Comparing minibinder variants against a bacterial DUF2764 family protein

The target is a bacterial DUF2764 family protein with this sequence: MDKYIYFAAQLPLLVFDKEPALTINDFLEEGRKWLSDADYALLSAVSINSTEPTGNDPAALREFKLYEKMLRDELVLYRQSLKTRQEHKPRLFAPATLKEGNPLDVEKKLLQLRWYLLSELEFGHYSDIEFLVLYYLKLQILQRLQRFDREKGKEKFLTYTELAYEQD

The starting design is a 77-residue minibinder: SDDDEEEDAEVDELFGSESGREFAIDFAAAVNPAHGREVEAAIASDSRELKRRAHRLVLKLHAETLDQQLTARDLIP

Predicted complex (target, then binder):
């Protein structure tokens, strides 16, 4: 059940939309040292992009994939209701999620919904394979968020460095 | 007009930051490389009309991905 106490104990806390202290490569390299061959194969195959269930999916991963399918289905239904001017009240998101902000804002809000679900699924999982799967999915969300803001973060760092240099 | 002012405000909101510009280019390119090049060229231009056209293209492509049960992550590797 809690097979990976030492690996889990060294993992940093993840915060939505903040750069993680741990890269995906670092996570997988360290995981290879602790996880059994079967568990590592399971973990390394996990992708936030995959919505198709497999027979080997742990329960938490199966629930995440079901949620993802439902979210995508509701996005289609809600957007169709707007085109046909029919009332539809989505259950998985507020209409403001899609109506307010630009496409980048919308994608970030949709990632935050997945983050909230992953946090709920973590309940009862502390250092088992299911915890590590959920942690890896959260890392993938953060990687996607960092890709959206990569140039802005780089620009802030360069600006700070340039200001310090010019004052010299 | 009021509609032109609102559209230009939305254009500036998306293209006014490096994150918005990079997202728009990468997202459009993931759908079709020619779209990525069009958006990149419009952003680099001084043409407000080209920027409006590119912004409409990004909005259209994004709406289509939502309509097809896709997200930006599925399109951006």
């Amino acid at each position: 059940m809690d097979k990976y106490i030492y690996f889990a104990a060294q993992l940093p806390l993840l915060v939505f939309d903040k750069e993680p202290a741990l890269t995906i490569n670092d996570f997988l390299e360290e995981g290879r040292k602790w996880l059994s061959d079967a568990d590592y194969a399971l973990l390394s195959a996990v992708s936030i992009n995959s919505t198709e269930p497999t027979g080997n999916d742990p329960a938490a991963l199966r629930e995440f994939k079901l949620y993802e399918k439902m979210l995508r289905d509701e996005l289609v239904l809600y957007r169709q209701s707007l085109k046909t001017r029919q009332e539809h009240k989505p259950r998985l998101f507020a209409p403001a999620t899609l109506k307010e902000g630009n496409p980048l804002d919308v994608e970030k809000k949709l990632l935050q919904l997945r983050w909230y679900l992953l946090s709920e699924l973590e309940f009862g999982h502390y250092s088992d394979i299911e915890f590590l799967v959920l942690y890896y999915l959260k890392l993938q969300i953060l990687q996607r968020l960092q890709r959206f803001d990569r140039e802005k973060g780089k620009e802030k760092f360069l600006t700070y460095t340039e200001l310090a240099y010019e004052q010299d | 007009s009021d509609d032109d002012e609102e559209e230009d405000a939305e254009v500036d909101e998306l293209f006014g930051s490096e994150s918005g510009r990079e997202f728009a280019i990468d997202f459009a390119a993931a759908v079709n490389p020619a779209h990525g090049r069009e958006v990149e060229a419009a952003i680099a231009s001084d043409s407000r009309e080209l920027k409006r056209r590119a912004h409409r293209l990004v909005l259209k492509l994004h709406a289509e991905t939502l309509d097809q049960q896709l997200t930006a992550r599925d399109l951006i590797p």

All structures and binding effects described here come from computation, and none has been measured in an experiment.

The first candidate carries L14F. Leu14, in the binder's first helix, rests against the target's Asn102. Would you classify this variant as predicted to enhance affinity, reduce it or leave it unchanged?

It is predicted to reduce affinity greatly. No reliable bound arrangement emerges, so the contacts of Phe14 are unknown. One possible explanation is that a rigid aromatic ring is too bulky for the space that leucine occupies beside Asn102. The starting design remains the running best.

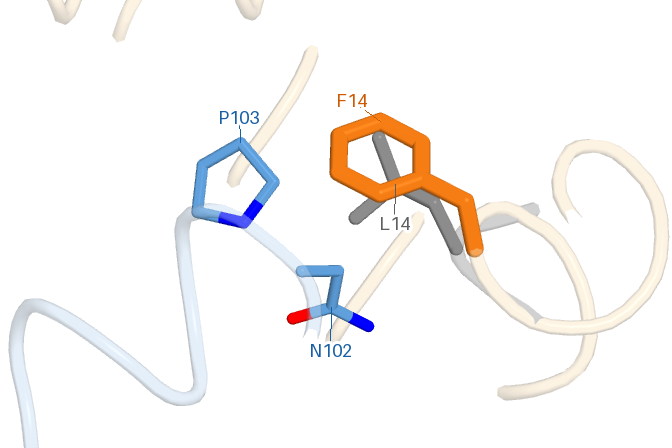
L14F is shown near target Asn102 and Pro103, with the variant laid onto the earlier design's pose, the old side chain gray, the new one orange and target residues blue. Dashes in these pictures mark polar contacts in a single prediction; the discussion ignores those that don't recur across predictions.

Gln69 lies in the loop after the binder's fourth helix. It touches the target's Arg72 and Val76, hydrogen-bonds to Asp73, and also bonds to Arg72 through its backbone. Can Q69R be expected to benefit engagement of the target?

No, it is predicted to be highly detrimental, and the edit is dropped. The variant cannot be placed on the target with confidence. Arginine is longer than glutamine and positively charged, so it may both crowd this patch and be repelled by the target's Arg72.

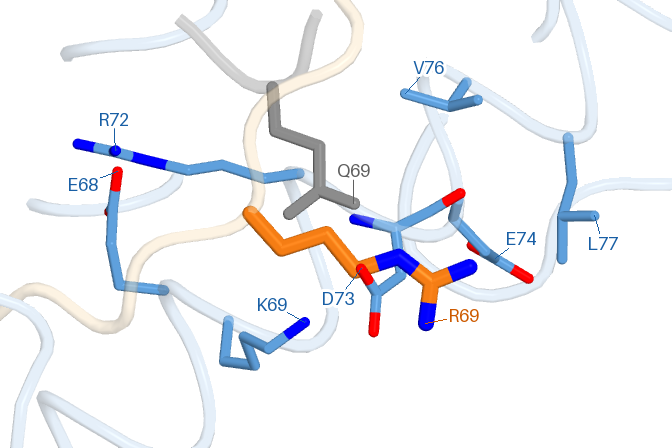
Q69R is laid onto the earlier design's pose, among target residues including Arg72, Asp73 and Val76.

Suppose you are deciding whether to order E13Q+E22Y. Glu13, in the binder's first helix, sits near the similarly charged target Asp105, while Glu22, in the second helix, forms a salt bridge with target Arg150. Is this candidate predicted to bind better or worse than the running best?

Better; predicted binding improves, and both edits are carried forward. Gln13 makes a backbone hydrogen bond to target Asn102, and Tyr22 lies against the target's Arg147, Phe148 and Gly153. The neutral amide plausibly relieves repulsion from Asp105, while the aromatic ring trades a salt bridge for broader surface contact. Because the edits arrive together, neither can be credited alone.

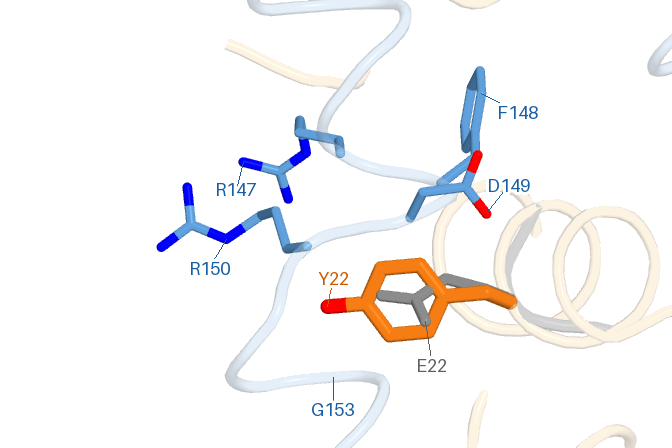
E22Y is shown with target Arg147, Phe148, Arg150 and Gly153, with the old binder laid onto the new pose.

The binder's loop residue Thr71 only grazes the target's Leu75, Glu107 and Arg114. How would you classify the computed effect of T71K: affinity-enhancing, affinity-reducing or neutral?

The computed effect is strongly affinity-reducing, so Thr71 stays. There is no trustworthy complex from which to read the lysine's contacts. Although lysine could in principle pair with Glu107, it would also bring positive charge toward Arg114, and it may simply be too long. Light contact does not guarantee room for a larger side chain.

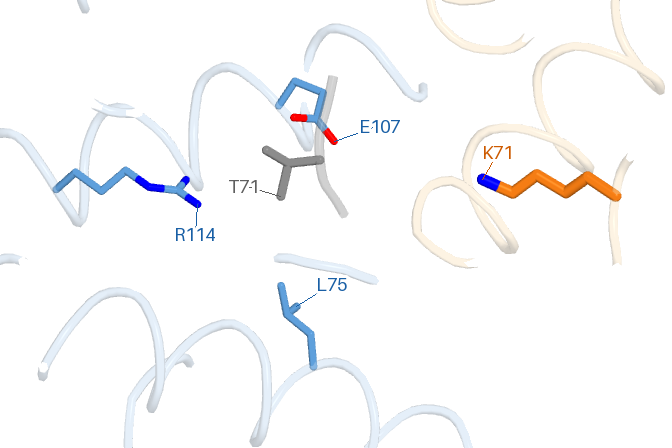
T71K is laid onto the earlier design's pose beside target Leu75, Glu107 and Arg114.

In the running best, the binder's Gln69 still lies against target Arg72 and Val76 and hydrogen-bonds to Asp73. Q69G removes its side chain altogether. Can this edit be regarded as beneficial for predicted engagement?

Yes, the predicted benefit is large, and Q69G joins the running best. Gly69 only brushes the target's Arg72, Leu75 and Val76, but the binder's Thr71 now settles against target Leu110. Glycine takes up little room and allows backbone angles that other residues disfavor, which may let the loop seat better. Together with the arginine result, this suggests that small size or backbone freedom matters more here than direct contact.

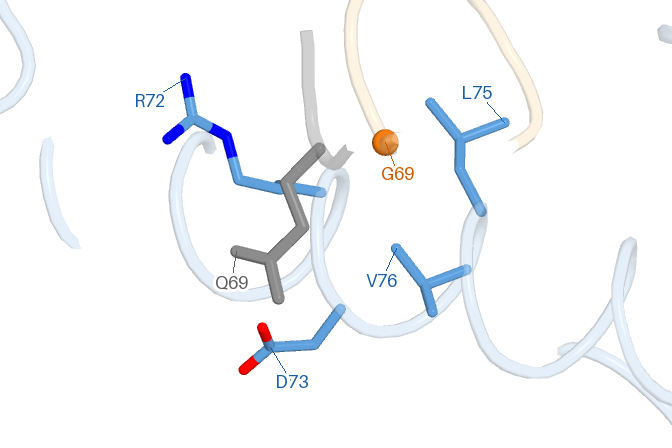
Q69G is shown with target Arg72, Asp73, Leu75 and Val76.

Leu59, in the binder's fourth helix, sits against target Pro103. If you were weighing an order for L59M, would you expect it to bind better or worse than the running best?

Worse; predicted binding drops, and leucine is retained. Met59 still meets Pro103, but other contacts shift. Binder His62 no longer packs against target Glu107, and binder Thr71 loses its contact with target Leu110 and its hydrogen bond to Arg114. Binder Arg73 gains a hydrogen bond to target Asn49 but comes near the positive target Arg72. Branched leucine may position the helix better than flexible methionine does.

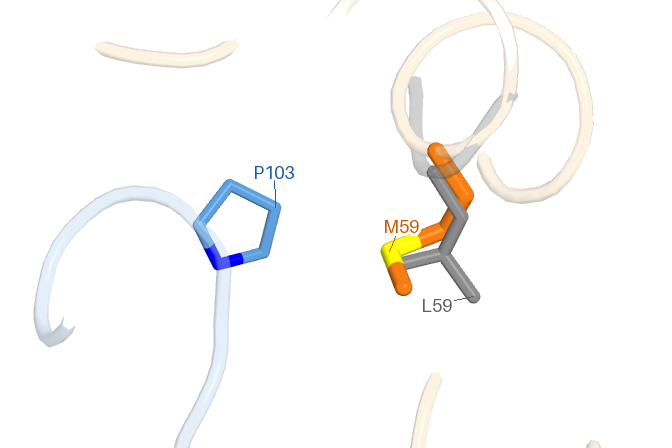
L59M is shown beside target Pro103.

Asp26, in the binder's second helix, forms a salt bridge with target Arg147. Does the D26F candidate belong among those predicted to raise affinity, lower it or make no difference?

It is predicted to make about no difference, so Asp26 is kept. Phe26 gives up the salt bridge and lies against the target's Phe148, Lys156, Phe157 and Tyr160. Binder Tyr22 also reaches Phe157, while binder Arg73 loses a backbone hydrogen bond to target Arg144. The added nonpolar contact appears roughly to offset the lost polar interactions.

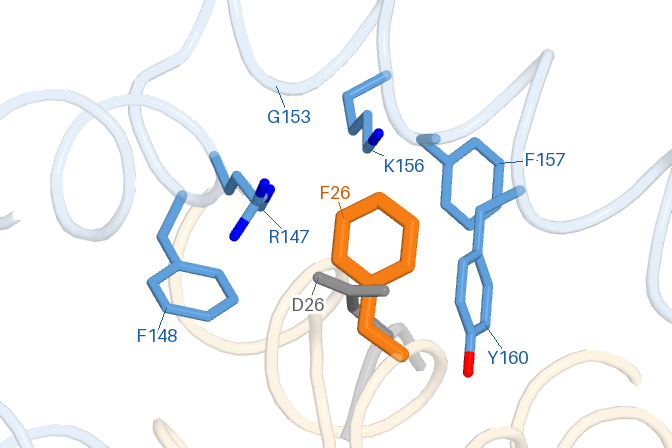
D26F is shown among target residues including Arg147, Phe148, Lys156, Phe157 and Tyr160.

The next candidate is E40S+I76L. Glu40, in the binder's third helix, has no consistent partner on the target. Ile76, in the binder's terminal loop, touches target Arg147 and Phe148 and makes a backbone hydrogen bond to Arg144. Can this pair be expected to help engagement?

No, it is predicted to be inconsequential, and neither edit is adopted. Ser40 contacts target Tyr160 and hydrogen-bonds to Thr161, including its backbone. Leu76 keeps only the contact with Phe148. A gain at one position may cancel a loss at the other, or both changes may matter little.

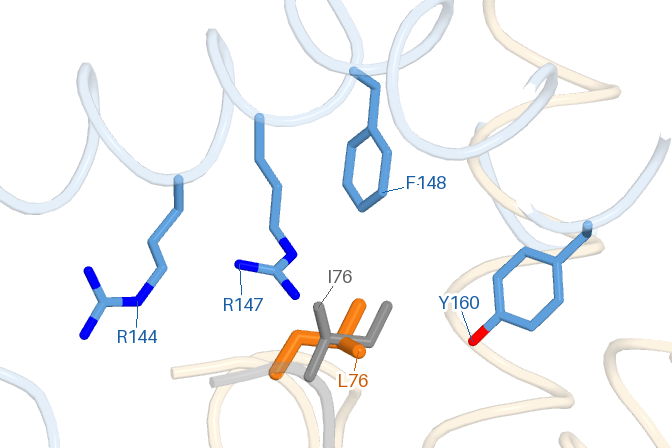
I76L is shown with target Arg144, Arg147, Phe148 and Tyr160.

Leu70, in the binder's loop, makes only glancing contact with target Arg72 and Leu75. You are considering ordering L70K. Is its modelled binding better or worse than that of the running best?

Worse; modelled binding falls, and the edit is set aside. Lys70 touches the same residues just as lightly, but binder Thr71 loses its hold on target Leu110 and Arg114, and binder Arg73 ends up close to target Arg72. Added positive charge may be unwelcome here, or losing the nonpolar leucine may alter how the loop sits.

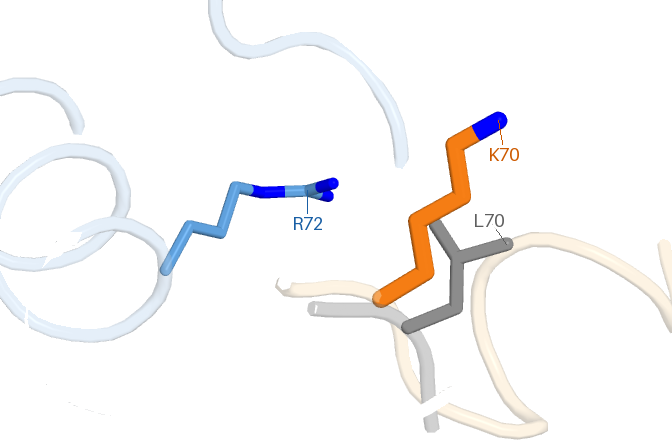
L70K is shown beside target Arg72.

D26E lengthens the binder's Asp26, the salt-bridge partner of target Arg147, by a methylene group. Would you class it as enhancing, reducing or neutral for predicted affinity?

It is about neutral in the prediction, and the running best is unchanged. Glu26 forms the same salt bridge with Arg147, whose long, flexible side chain can probably accommodate either acid. Since phenylalanine also fares similarly, position 26 seems tolerant of quite different chemistry.

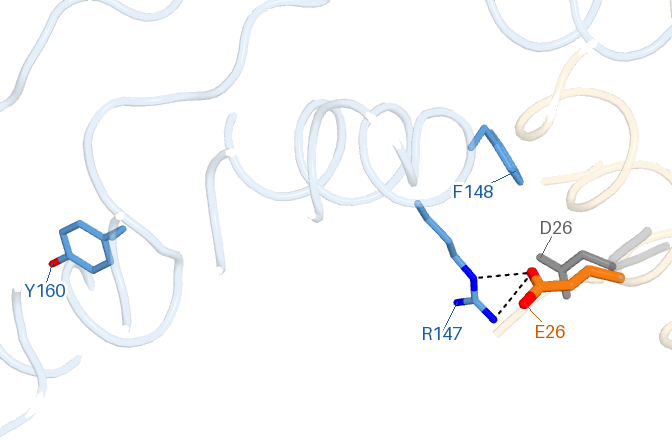
D26E is shown with target Arg147, Phe148 and Tyr160.

L70Q puts an uncharged polar side chain in place of the binder's Leu70, which skims target Arg72 and Leu75. Can it be counted as beneficial for modelled engagement?

No, it is modelled as detrimental, so Leu70 remains. Gln70 keeps only a faint contact with Leu75. Binder Thr71 again parts from target Leu110, and like charges approach each other: binder Arg73 nears target Arg72, and binder Asp74 nears target Glu68. Because glutamine and lysine both do worse, positive charge cannot be the whole explanation. Leucine's nonpolar bulk probably helps to shape the loop.

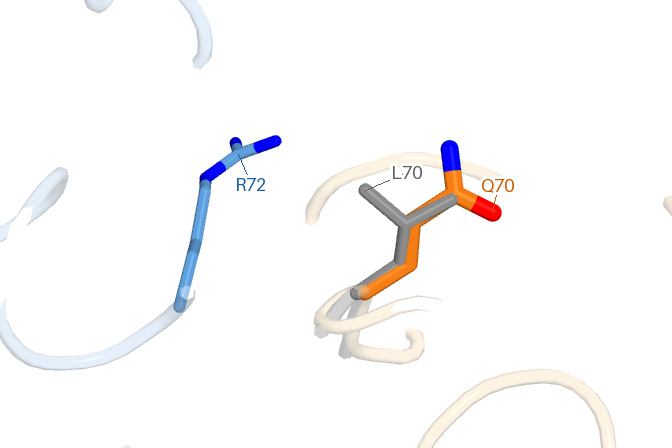
L70Q is shown next to target Arg72.

In the running best, Glu18 of the binder's second helix lies against target Arg150 and forms a salt bridge with it. Before ordering E18D, would you expect stronger or weaker binding?

Neither; predicted binding is about the same, and Glu18 stays. The shorter Asp18 still touches Arg150 but no longer makes the salt bridge. That pairing seems to contribute little, as is common for charged groups that water can readily solvate.

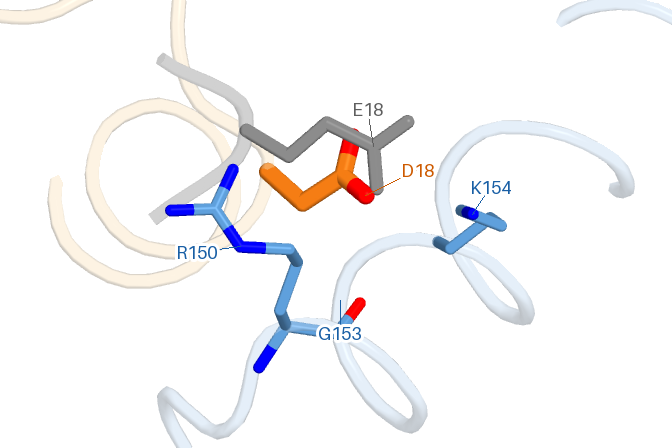
E18D is shown with target Arg150, Gly153 and Lys154.

Phe23, in the binder's second helix, nestles among the target's Pro103, Leu104, Glu107 and Phe148. Is F23R best classified as raising, lowering or preserving computed affinity?

It lowers computed affinity sharply and is not kept. The binder adopts a different pose, in which Arg23 touches target Thr161 and none of the former partners. The phenyl ring probably anchors the helix in a largely nonpolar pocket, where burying a charge would be costly even with Glu107 nearby.

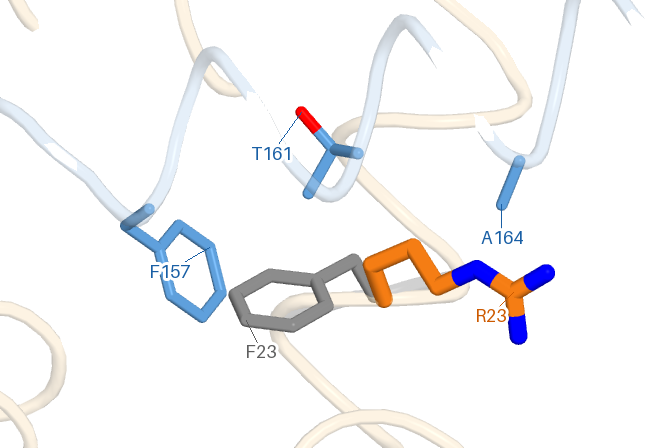
F23R is shown near target Phe157, Thr161 and Ala164, with the old binder laid onto the new pose.

Pro77, at the binder's C terminus, makes a backbone hydrogen bond to target Arg147. Can P77Y be regarded as a predicted aid to engagement?

No, the predicted effect is detrimental, and proline stays. Tyr77 lies against target Arg144 and Arg147 and makes a backbone hydrogen bond to Asn49. However, binder Ile76 loses its backbone bond to Arg144, binder Arg73 stops packing against target Glu68, and binder Glu18 approaches the negative target Glu151. Proline's rigidity may hold the tail in a shape worth more than the tyrosine's added contact.

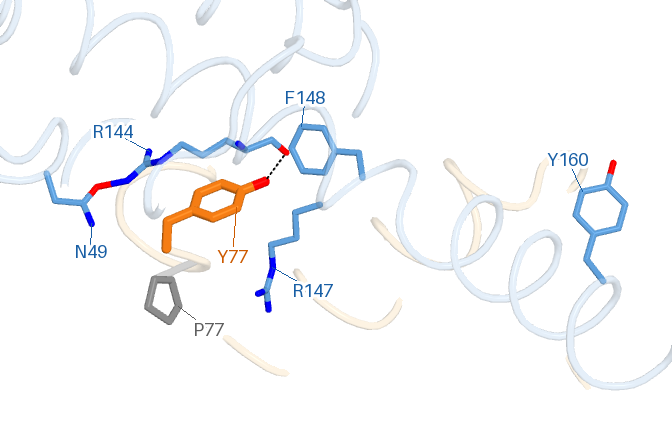
P77Y is shown among target residues including Asn49, Arg144 and Arg147.

The binder's loop residue Arg73 touches target Ile48, Glu68 and Arg114. It forms a salt bridge with Glu68, hydrogen-bonds to the backbone of Ile48 and bonds through its own backbone to target Arg144, while sharing the positive charge of nearby Arg114. If you ordered R73F, should you expect better or worse binding than from the running best?

Better; predicted binding improves, and the edit is kept. Phe73 fits against the target's Glu107, Leu111, Arg144 and Phe148. Binder Gln13 also gains packing against target Asn102 and hydrogen bonds to Asn102 and Asp105. Covering nonpolar surface and removing repulsion from Arg114 probably outweigh the lost salt bridge. Binder His62 loses its packing against Glu107, and binder Thr71 its contacts with target Leu110 and Arg114, so those losses alone cannot explain the earlier results at positions 59 and 70.

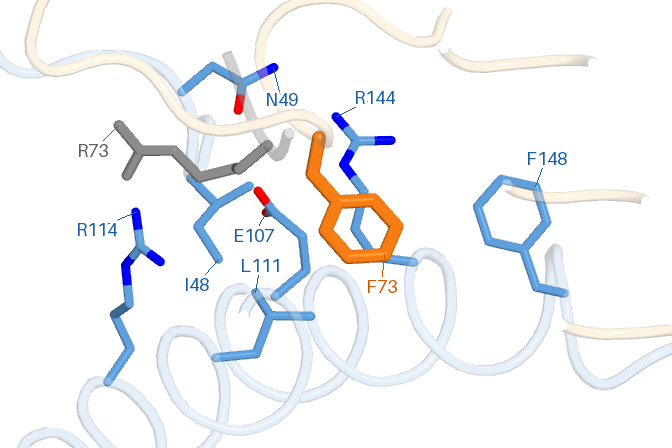
R73F is shown among target residues including Ile48, Glu107, Leu111, Arg114, Arg144 and Phe148.

The best design overall carries E13Q+E22Y+Q69G+R73F and is predicted to bind far better than the start, with a confidently modelled interface. Its sequence is: SDDDEEEDAEVDQLFGSESGRYFAIDFAAAVNPAHGREVEAAIASDSRELKRRAHRLVLKLHAETLDQGLTAFDLIP

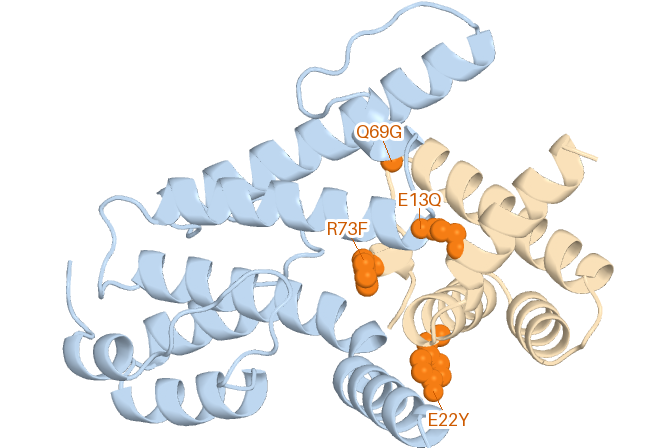
The whole final complex is shown with the target pale blue, the binder pale orange and the side chains that differ from the start as orange spheres.

Against this target, the predictions favor aromatic residues at binder positions 23 and 73, which together cover the target's Pro103, Leu104, Glu107, Leu111 and Phe148. They favor Gln13 and Tyr22 as a pair, placing a neutral amide by target Asn102 and Asp105 and another ring on Phe148. Leucine is preferred to the alternatives tried at binder positions 14, 59 and 70, and the loop does best with flexible Gly69, compact Thr71 and rigid Pro77.

Polar contacts complete the modelled interface, although these were not edited: binder His62 hydrogen-bonds to target Glu107, binder Asp67 pairs with target Arg79 and Lys83, and binder Asp74 pairs with target Arg72. Binder positions 18 and 26 accept either acid, and 26 also accepts phenylalanine. Above all, the predictions argue against long, positively charged side chains at binder positions 23, 69 and 71 and a bulky ring at 14. They also disfavor polar residues at 70, methionine at 59 and tyrosine at 77.